Q: The target is a Bacillus type II toxin-antitoxin system PemK/MazF family toxin.

Target sequence: MSPKPGEIYNAFFQYEDGSGGKYRPVLVMDVDSGLFIAVAIKVTTSKPKEGFTDPIHTSRLPIKDWKAAGLDKESYAQCSTFELFKYVDLKRYRGKLSSDDYEAIYNEYLKYTS

Starting minibinder: MIVRTEEDFEEIMRKVEGGKELSDEEVRSAVEYMLDEYGTDPSRVPKKFRKLWDYLAKKVIQVLRRRKREQQ

Backbone model:
Amino acid sequence: MSPKPGEIYNAFFQYEDGSGGKYRPVLVMDVDSGLFIAVAIKVTTSKPKEGFTDPIHTSRLPIKDWKAAGLDKESYAQCSTFELFKYVDLKRYRGKLSSDDYEAIYNEYLKYTS
Amino acid sequence: MIVRTEEDFEEIMRKVEGGKELSDEEVRSAVEYMLDEYGTDPSRVPKKFRKLWDYLAKKVIQVLRRRKREQQ
């Protein structure tokens, strides 16, 4: 009910054409309990690829302990993809990052928040 | 002001475009309106409000970063 930094949840994302949507895992970076909102970033199973310079690709960091964090396969945090989420829109709790994974990912995420 | 309608949200947008600071209450109510009306997916935000969405998200994040620094 009350998400905490380092936790992973499912959140719903509509397709751009409005034809429906899909739940995707998001990784909570921080919360504002006064507004009941979280800042979270998207998780992907797509490995970072060389040759790209855009932040969506260059900000990807591995979630080293992905299995312990409740993910189904090797996964990466897209640290530049932060969004605001209402607590009520963070659905199924998946798990929690290790402290080492959270620290690395949080430090990368900060590069995109100023 | 308290943001309750799209007209209120447009007024917040004009304030920001005019370089004016928003009060904490204005930020709070604008964020609540934005998330209630458009949800968590920025692609659903009308183009006229995309700069305001980005501005408000960064304002919230600035507050959270300040809190983390103060937790030492």

Every structure and binding outcome here comes from computation rather than experiment.

In the first round, does S43A make the binder–target association less stable?

A: No, predicted stability is about the same. Neither serine nor alanine at this binder loop position keeps contact with the target. The starting design stays.

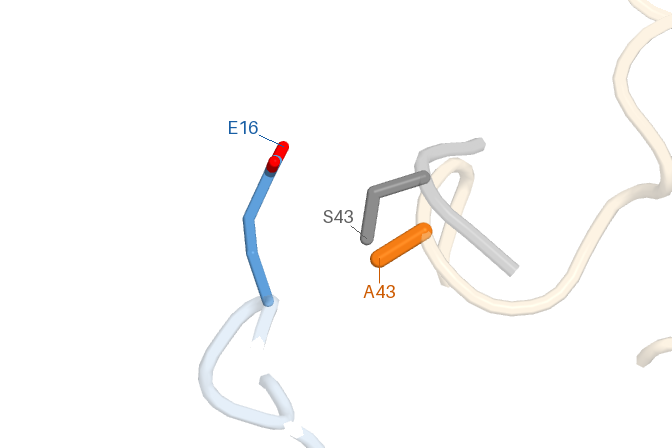
S43A near target Glu16, with the old side chain gray, the new one orange and target residues blue. The close-ups each come from a single predicted structure, whose polar contacts are dashed; the description keeps to bonds found in a majority of the models.

Q: Is complex formation favoured or disfavoured by L64F?

A: Neither, by prediction, so leucine stays. On binder helix 3, Leu64 lies against target Asp30, Val31 and Asp32, and phenylalanine keeps the latter two. Binder Arg65 gains a salt bridge to target Asp30 while binder Arg67 loses one to Asp32, possibly an even trade.

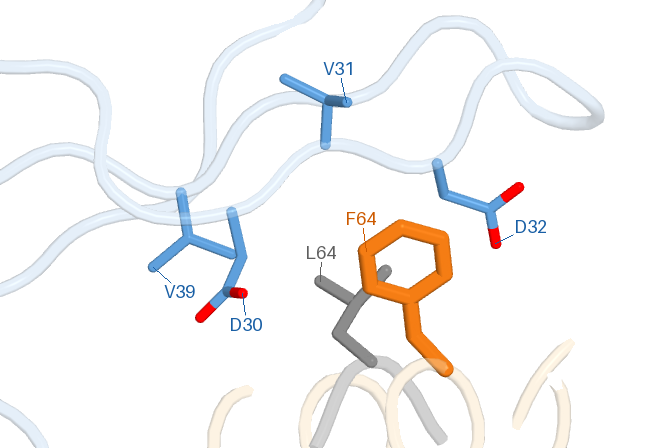
L64F beside target Asp30, Val31, Asp32 and Val39.

Q: What happens to binding with D36P and L64P?

A: Predicted binding gets far weaker, and both are dropped. Binder Asp36 has no lasting target contact, whereas Leu64 does; with both replaced, the binder cannot be placed reliably. Proline may disrupt helix 2, helix 3 or both, but this round cannot separate the effects.

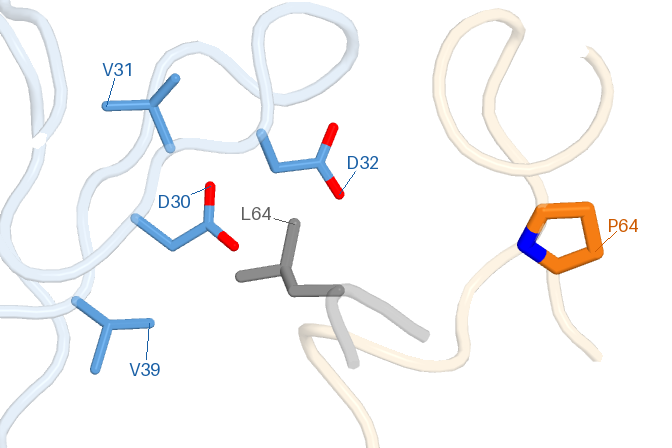
L64P laid onto the earlier design's pose, beside target Asp30, Val31 and Asp32.

Q: Will R28Y let the binder engage the target more strongly?

A: No, about as strongly in the model, so arginine stays. On binder helix 2, tyrosine exchanges a hydrogen bond to the target's Gly34 backbone for one to Asp32. Both side chains rest against target Leu35.

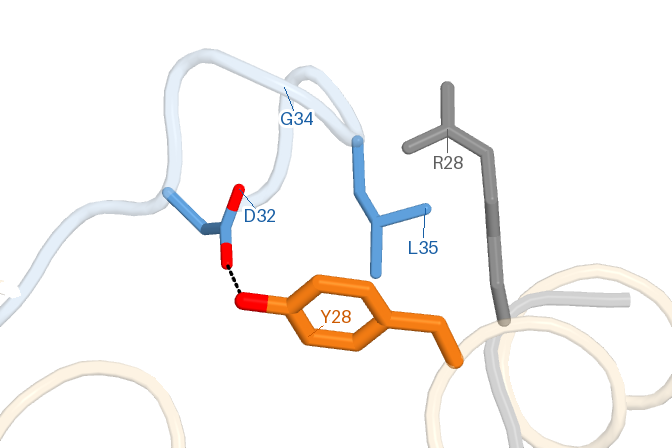
R28Y with target Asp32, Gly34 and Leu35.

Q: Any binding benefit from V60I?

A: No predicted benefit or harm, and it is not kept. On binder helix 3, isoleucine touches target Leu84 just as valine does, and its extra carbon reaches no new partner.

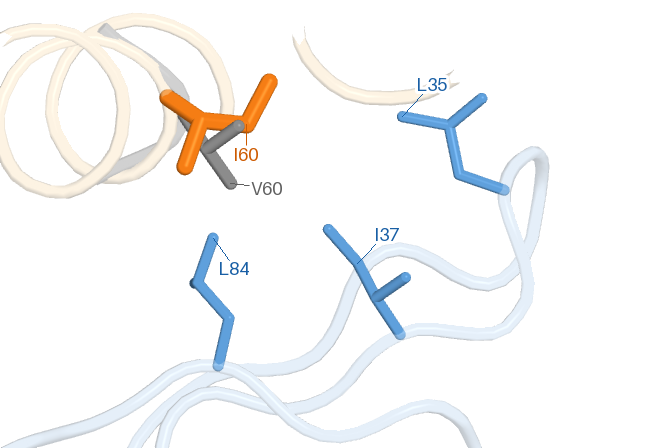
V60I with target Leu35, Ile37 and Leu84.

Q: Is the T40D version a better binder than the best design so far?

A: No, they are predicted to be on par, so threonine stays. In the binder's loop, Thr40 leans on target Phe85 and Asp89, while aspartate only grazes target Tyr23 and Asp89. The contacts do not explain why losing that packing is tolerated.

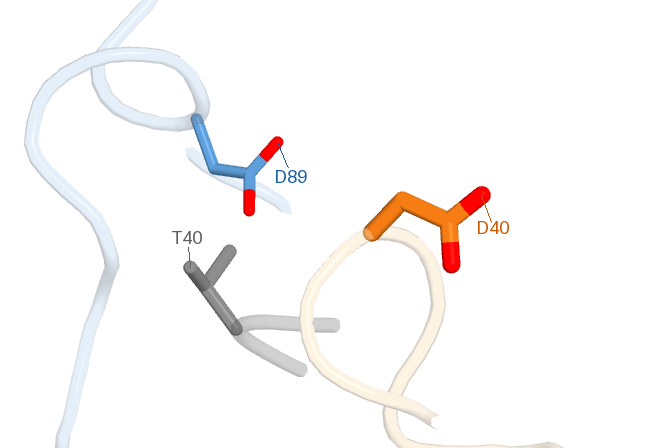
T40D near target Asp89, with the old binder laid onto the new pose.

Q: Does L35D make the association less stable?

A: Yes, it is predicted to be far less stable, so leucine stays. From helix 2, binder Leu35 sits against target Ile37 and Lys86; with aspartate, no dependable arrangement emerges. Burying a short, charged side chain where a hydrophobic one fits is probably costly.

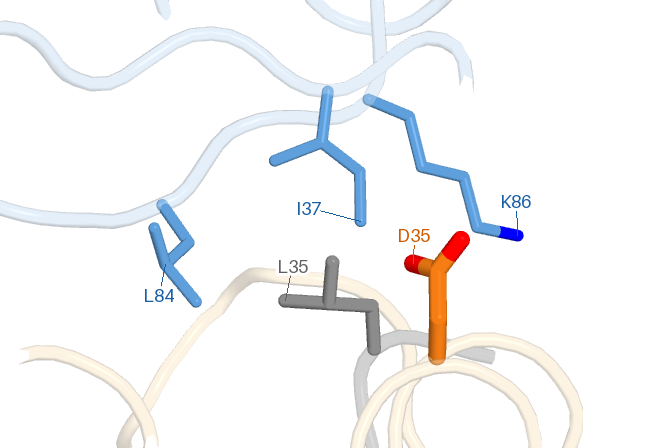
L35D with target Ile37, Leu84 and Lys86.

Q: Is complex formation favoured or disfavoured by V60F?

A: Strongly favoured in the prediction, making this the best design so far. Binder Val60 reaches only target Leu84, whereas phenylalanine also meets target Asp32, Leu35 and Ile37. The ring seems to cover a largely hydrophobic patch that valine and isoleucine cannot span. Binder Val31 also gains contact with target Leu84.

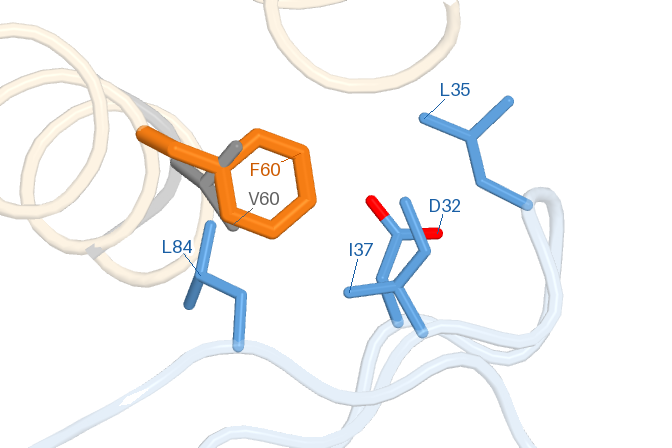
V60F with target Asp32, Leu35, Ile37 and Leu84.

Q: What happens to binding if we add P42Y and I61N?

A: Predicted binding is roughly unchanged, and neither is kept. In the binder's loop, tyrosine loses proline's contact with target Glu83. On helix 3, asparagine keeps target Phe82 but gives up Val39 and Thr113. Its new hydrogen bond to target Tyr109 may compensate.

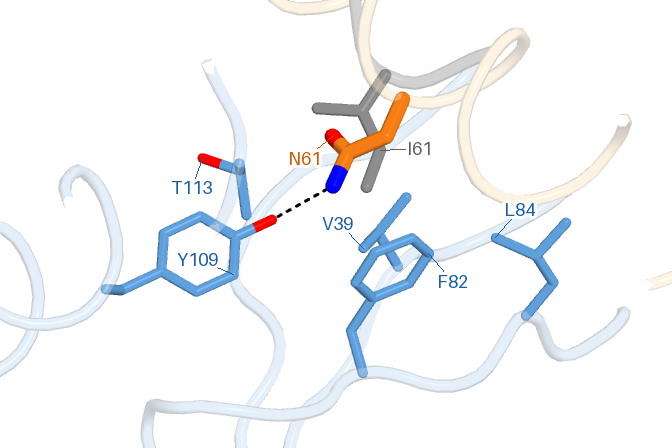
I61N with target Val39, Phe82, Tyr109 and Thr113.

Q: Will L64Y let the binder engage more strongly?

A: No, about as strongly by prediction, so leucine stays. Tyrosine retains the contacts with target Asp30, Val31 and Asp32 and adds a hydrogen bond to the Val31 backbone. That bond may only repay the cost of taking a polar group out of water.

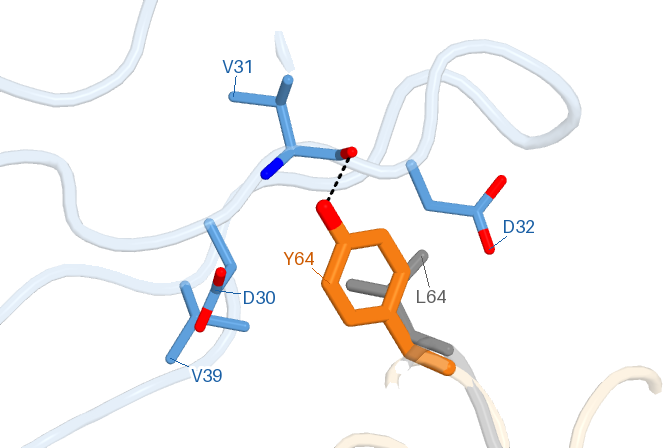
L64Y beside target Asp30, Val31 and Asp32.

Q: Any benefit from Q62L with R65T?

A: No benefit or harm is predicted, and neither is carried forward. At binder position 62, both side chains only brush target Thr113 and Ser114. Threonine loses binder Arg65's hydrogen bonds to target Thr113, perhaps offset by a restored salt bridge between binder Arg67 and target Asp32.

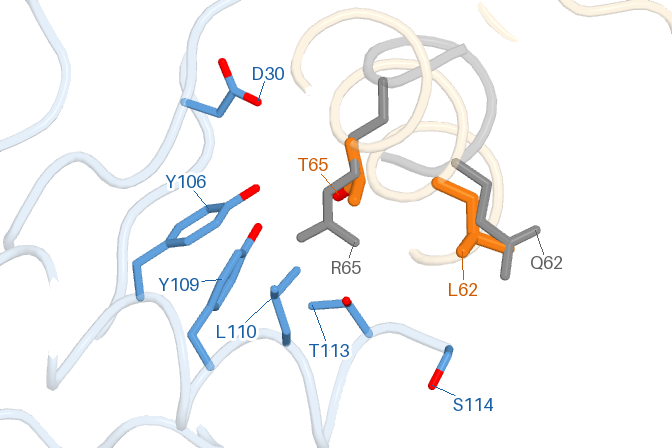
R65T and Q62L with target Asp30, Leu110, Thr113 and Ser114.

Q: Is the R65G version a better binder than the best design so far?

A: No, they are on par in the model, and arginine stays. Glycine loses the hydrogen bonds to target Thr113 and scarcely reaches target Asp30. Together with the previous round, this suggests those bonds are dispensable.

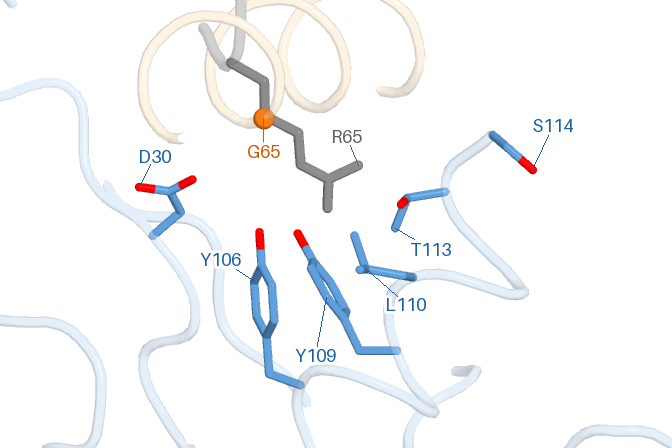
R65G with target Asp30, Tyr109, Leu110 and Thr113.

Q: Do L35F and K68Y make the association less stable?

A: Yes, predicted stability falls, and both are dropped. Binder Phe35 keeps leucine's contacts with target Ile37, Leu84 and Lys86 and adds Phe85, but neighbouring binder Asp36 loses its salt bridge to target Lys86. Binder Tyr68 loses lysine's hydrogen bond to the target's Val31 backbone. Either substitution could be responsible.

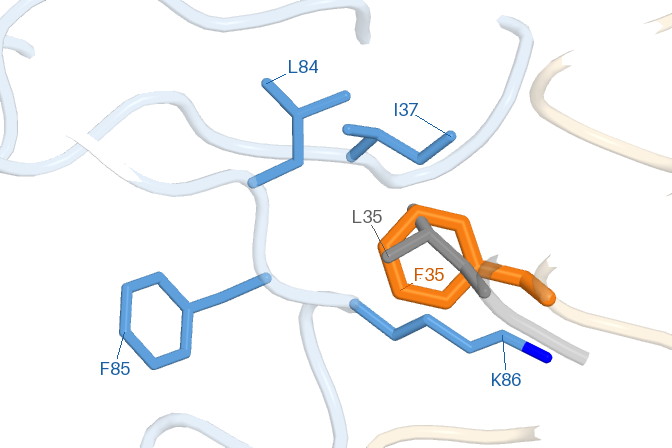
L35F with target Ile37, Leu84, Phe85 and Lys86.

Q: Is complex formation favoured or disfavoured by L64H with K68H?

A: Disfavoured in the prediction, so neither is kept. Binder His64 still touches target Asp30 and Asp32, and forms hydrogen bonds to Asp32 and the Val31 backbone. Binder His68 loses lysine's bond to that backbone. This round and the previous one both remove Lys68, which hints that it matters, though neither isolates it.

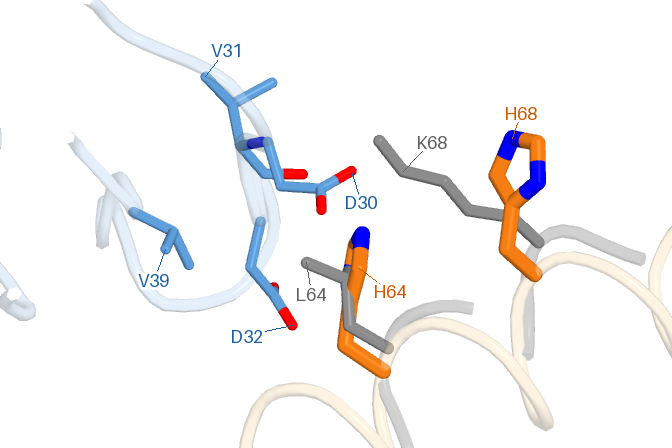
L64H and K68H with target Asp30, Val31 and Asp32.

Q: What happens to binding with T40S?

A: Predicted binding improves, and T40S joins V60F in the best design so far. Binder Thr40 touches target Phe85 and hydrogen-bonds to the Leu84 backbone. Serine keeps Phe85 but bonds instead to target Asp89 and the Lys86 backbone. Without threonine's methyl group, the hydroxyl may be freer to find these partners. Aspartate, tried earlier, has no such hydroxyl to offer.

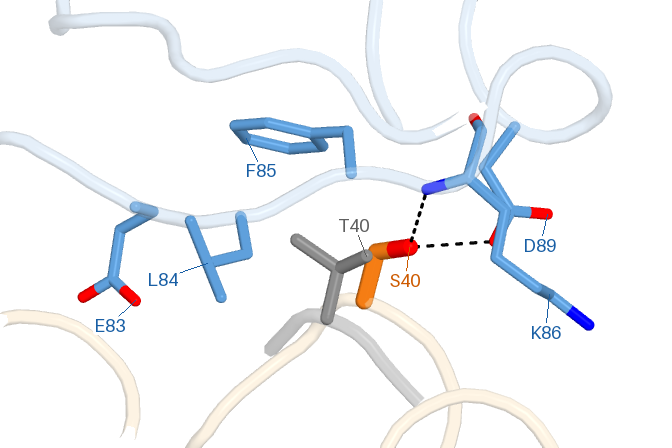
T40S with target Leu84, Phe85, Lys86 and Asp89.

Q: Will A57K and K58I let the binder engage more strongly?

A: Yes, more strongly by prediction, and both are carried forward. On helix 3, binder Lys57 keeps alanine's contact with target Leu84 and adds a salt bridge to Glu83. Binder Ile58 meets target Phe82 as lysine does, but with a wholly nonpolar side chain. Both suit their partners chemically, and neither can be credited alone.

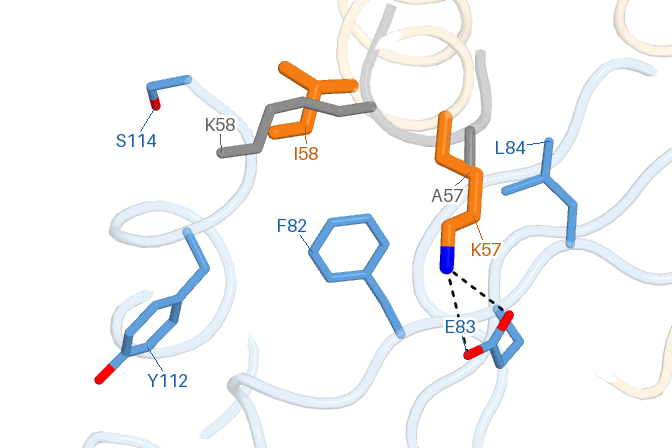
A57K and K58I with target Phe82, Glu83 and Leu84.

Q: Any binding benefit from I61M?

A: None; it is a predicted liability, so isoleucine stays. Methionine keeps target Val39 and Phe82 but loses Thr113, and binder Arg65 loses its salt bridge to target Asp30. Asparagine also loses Thr113, in a pair with no net penalty, so that contact alone is an incomplete explanation.

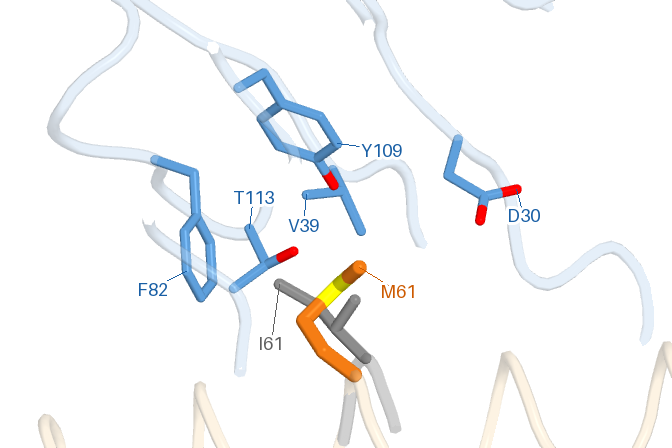
I61M with target Val39, Phe82 and Thr113.

Q: Is the Q62R version a better binder than the best design so far?

A: No, their computed binding is on par, and glutamine stays. Both side chains hydrogen-bond to the backbone of target Ser114, and the added charge finds no new partner.

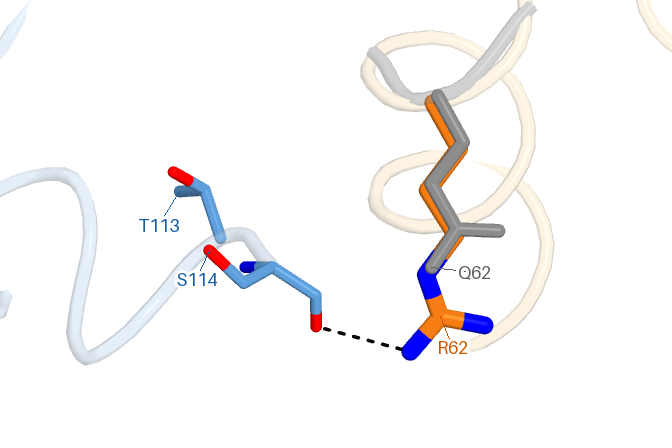
Q62R with target Thr113 and Ser114.

Q: Do I61P and L64I make the association less stable?

A: No, predicted stability is about the same, and neither is kept. Binder Pro61 retains target Val39 and Thr113 but loses Phe82, while binder Ile64 preserves leucine's contacts. Proline usually strains a helix, and the contacts do not explain why it is tolerated here.

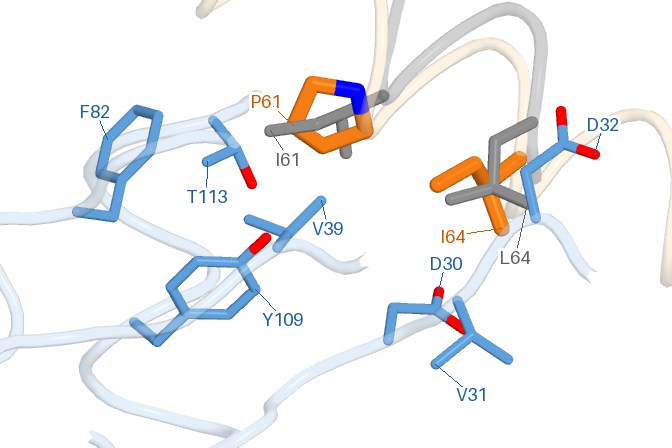
I61P and L64I with target Asp30, Val31, Asp32, Val39, Phe82 and Thr113.

Q: Which design is best overall?

A: The one carrying T40S, A57K, K58I and V60F, which is predicted to bind far better than the start and has a confidently modelled interface.

Its sequence: MIVRTEEDFEEIMRKVEGGKELSDEEVRSAVEYMLDEYGSDPSRVPKKFRKLWDYLKIKFIQVLRRRKREQQ

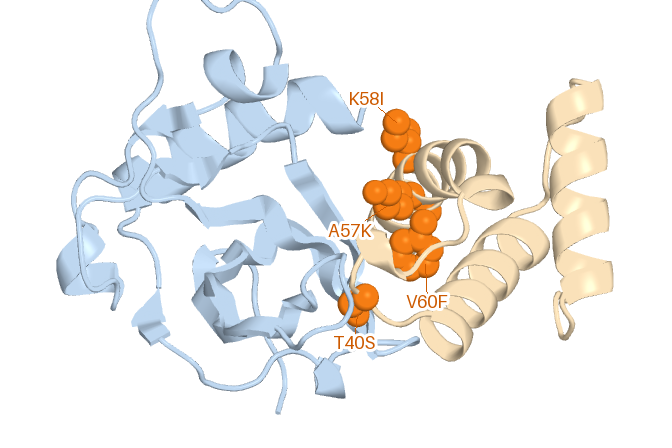
The whole final complex, with the target pale blue, the binder pale orange and side chains that differ from the start as orange spheres.

Q: What does this target want from a binder?

A: The predictions favour hydrophobic cover over the target's strand residues Ile37 and Leu84, supplied by phenylalanine at binder position 60 and leucine at 35. Around that core, they favour a small hydroxyl side chain at binder position 40 for target Asp89, and the pairing of binder Lys57 and Ile58 against target Glu83 and Phe82.

Isoleucine suits binder position 61, while 64 accepts leucine or an aromatic ring. Binder positions 28, 43, 62 and 65 tolerate the substitutions tried, and an extra hydrogen bond does not always help.

The predictions disfavour aspartate at binder position 35 and methionine at 61. They also disfavour the pairs D36P with L64P, L35F with K68Y, and L64H with K68H, so keeping binder Asp36 and Lys68 is the cautious choice.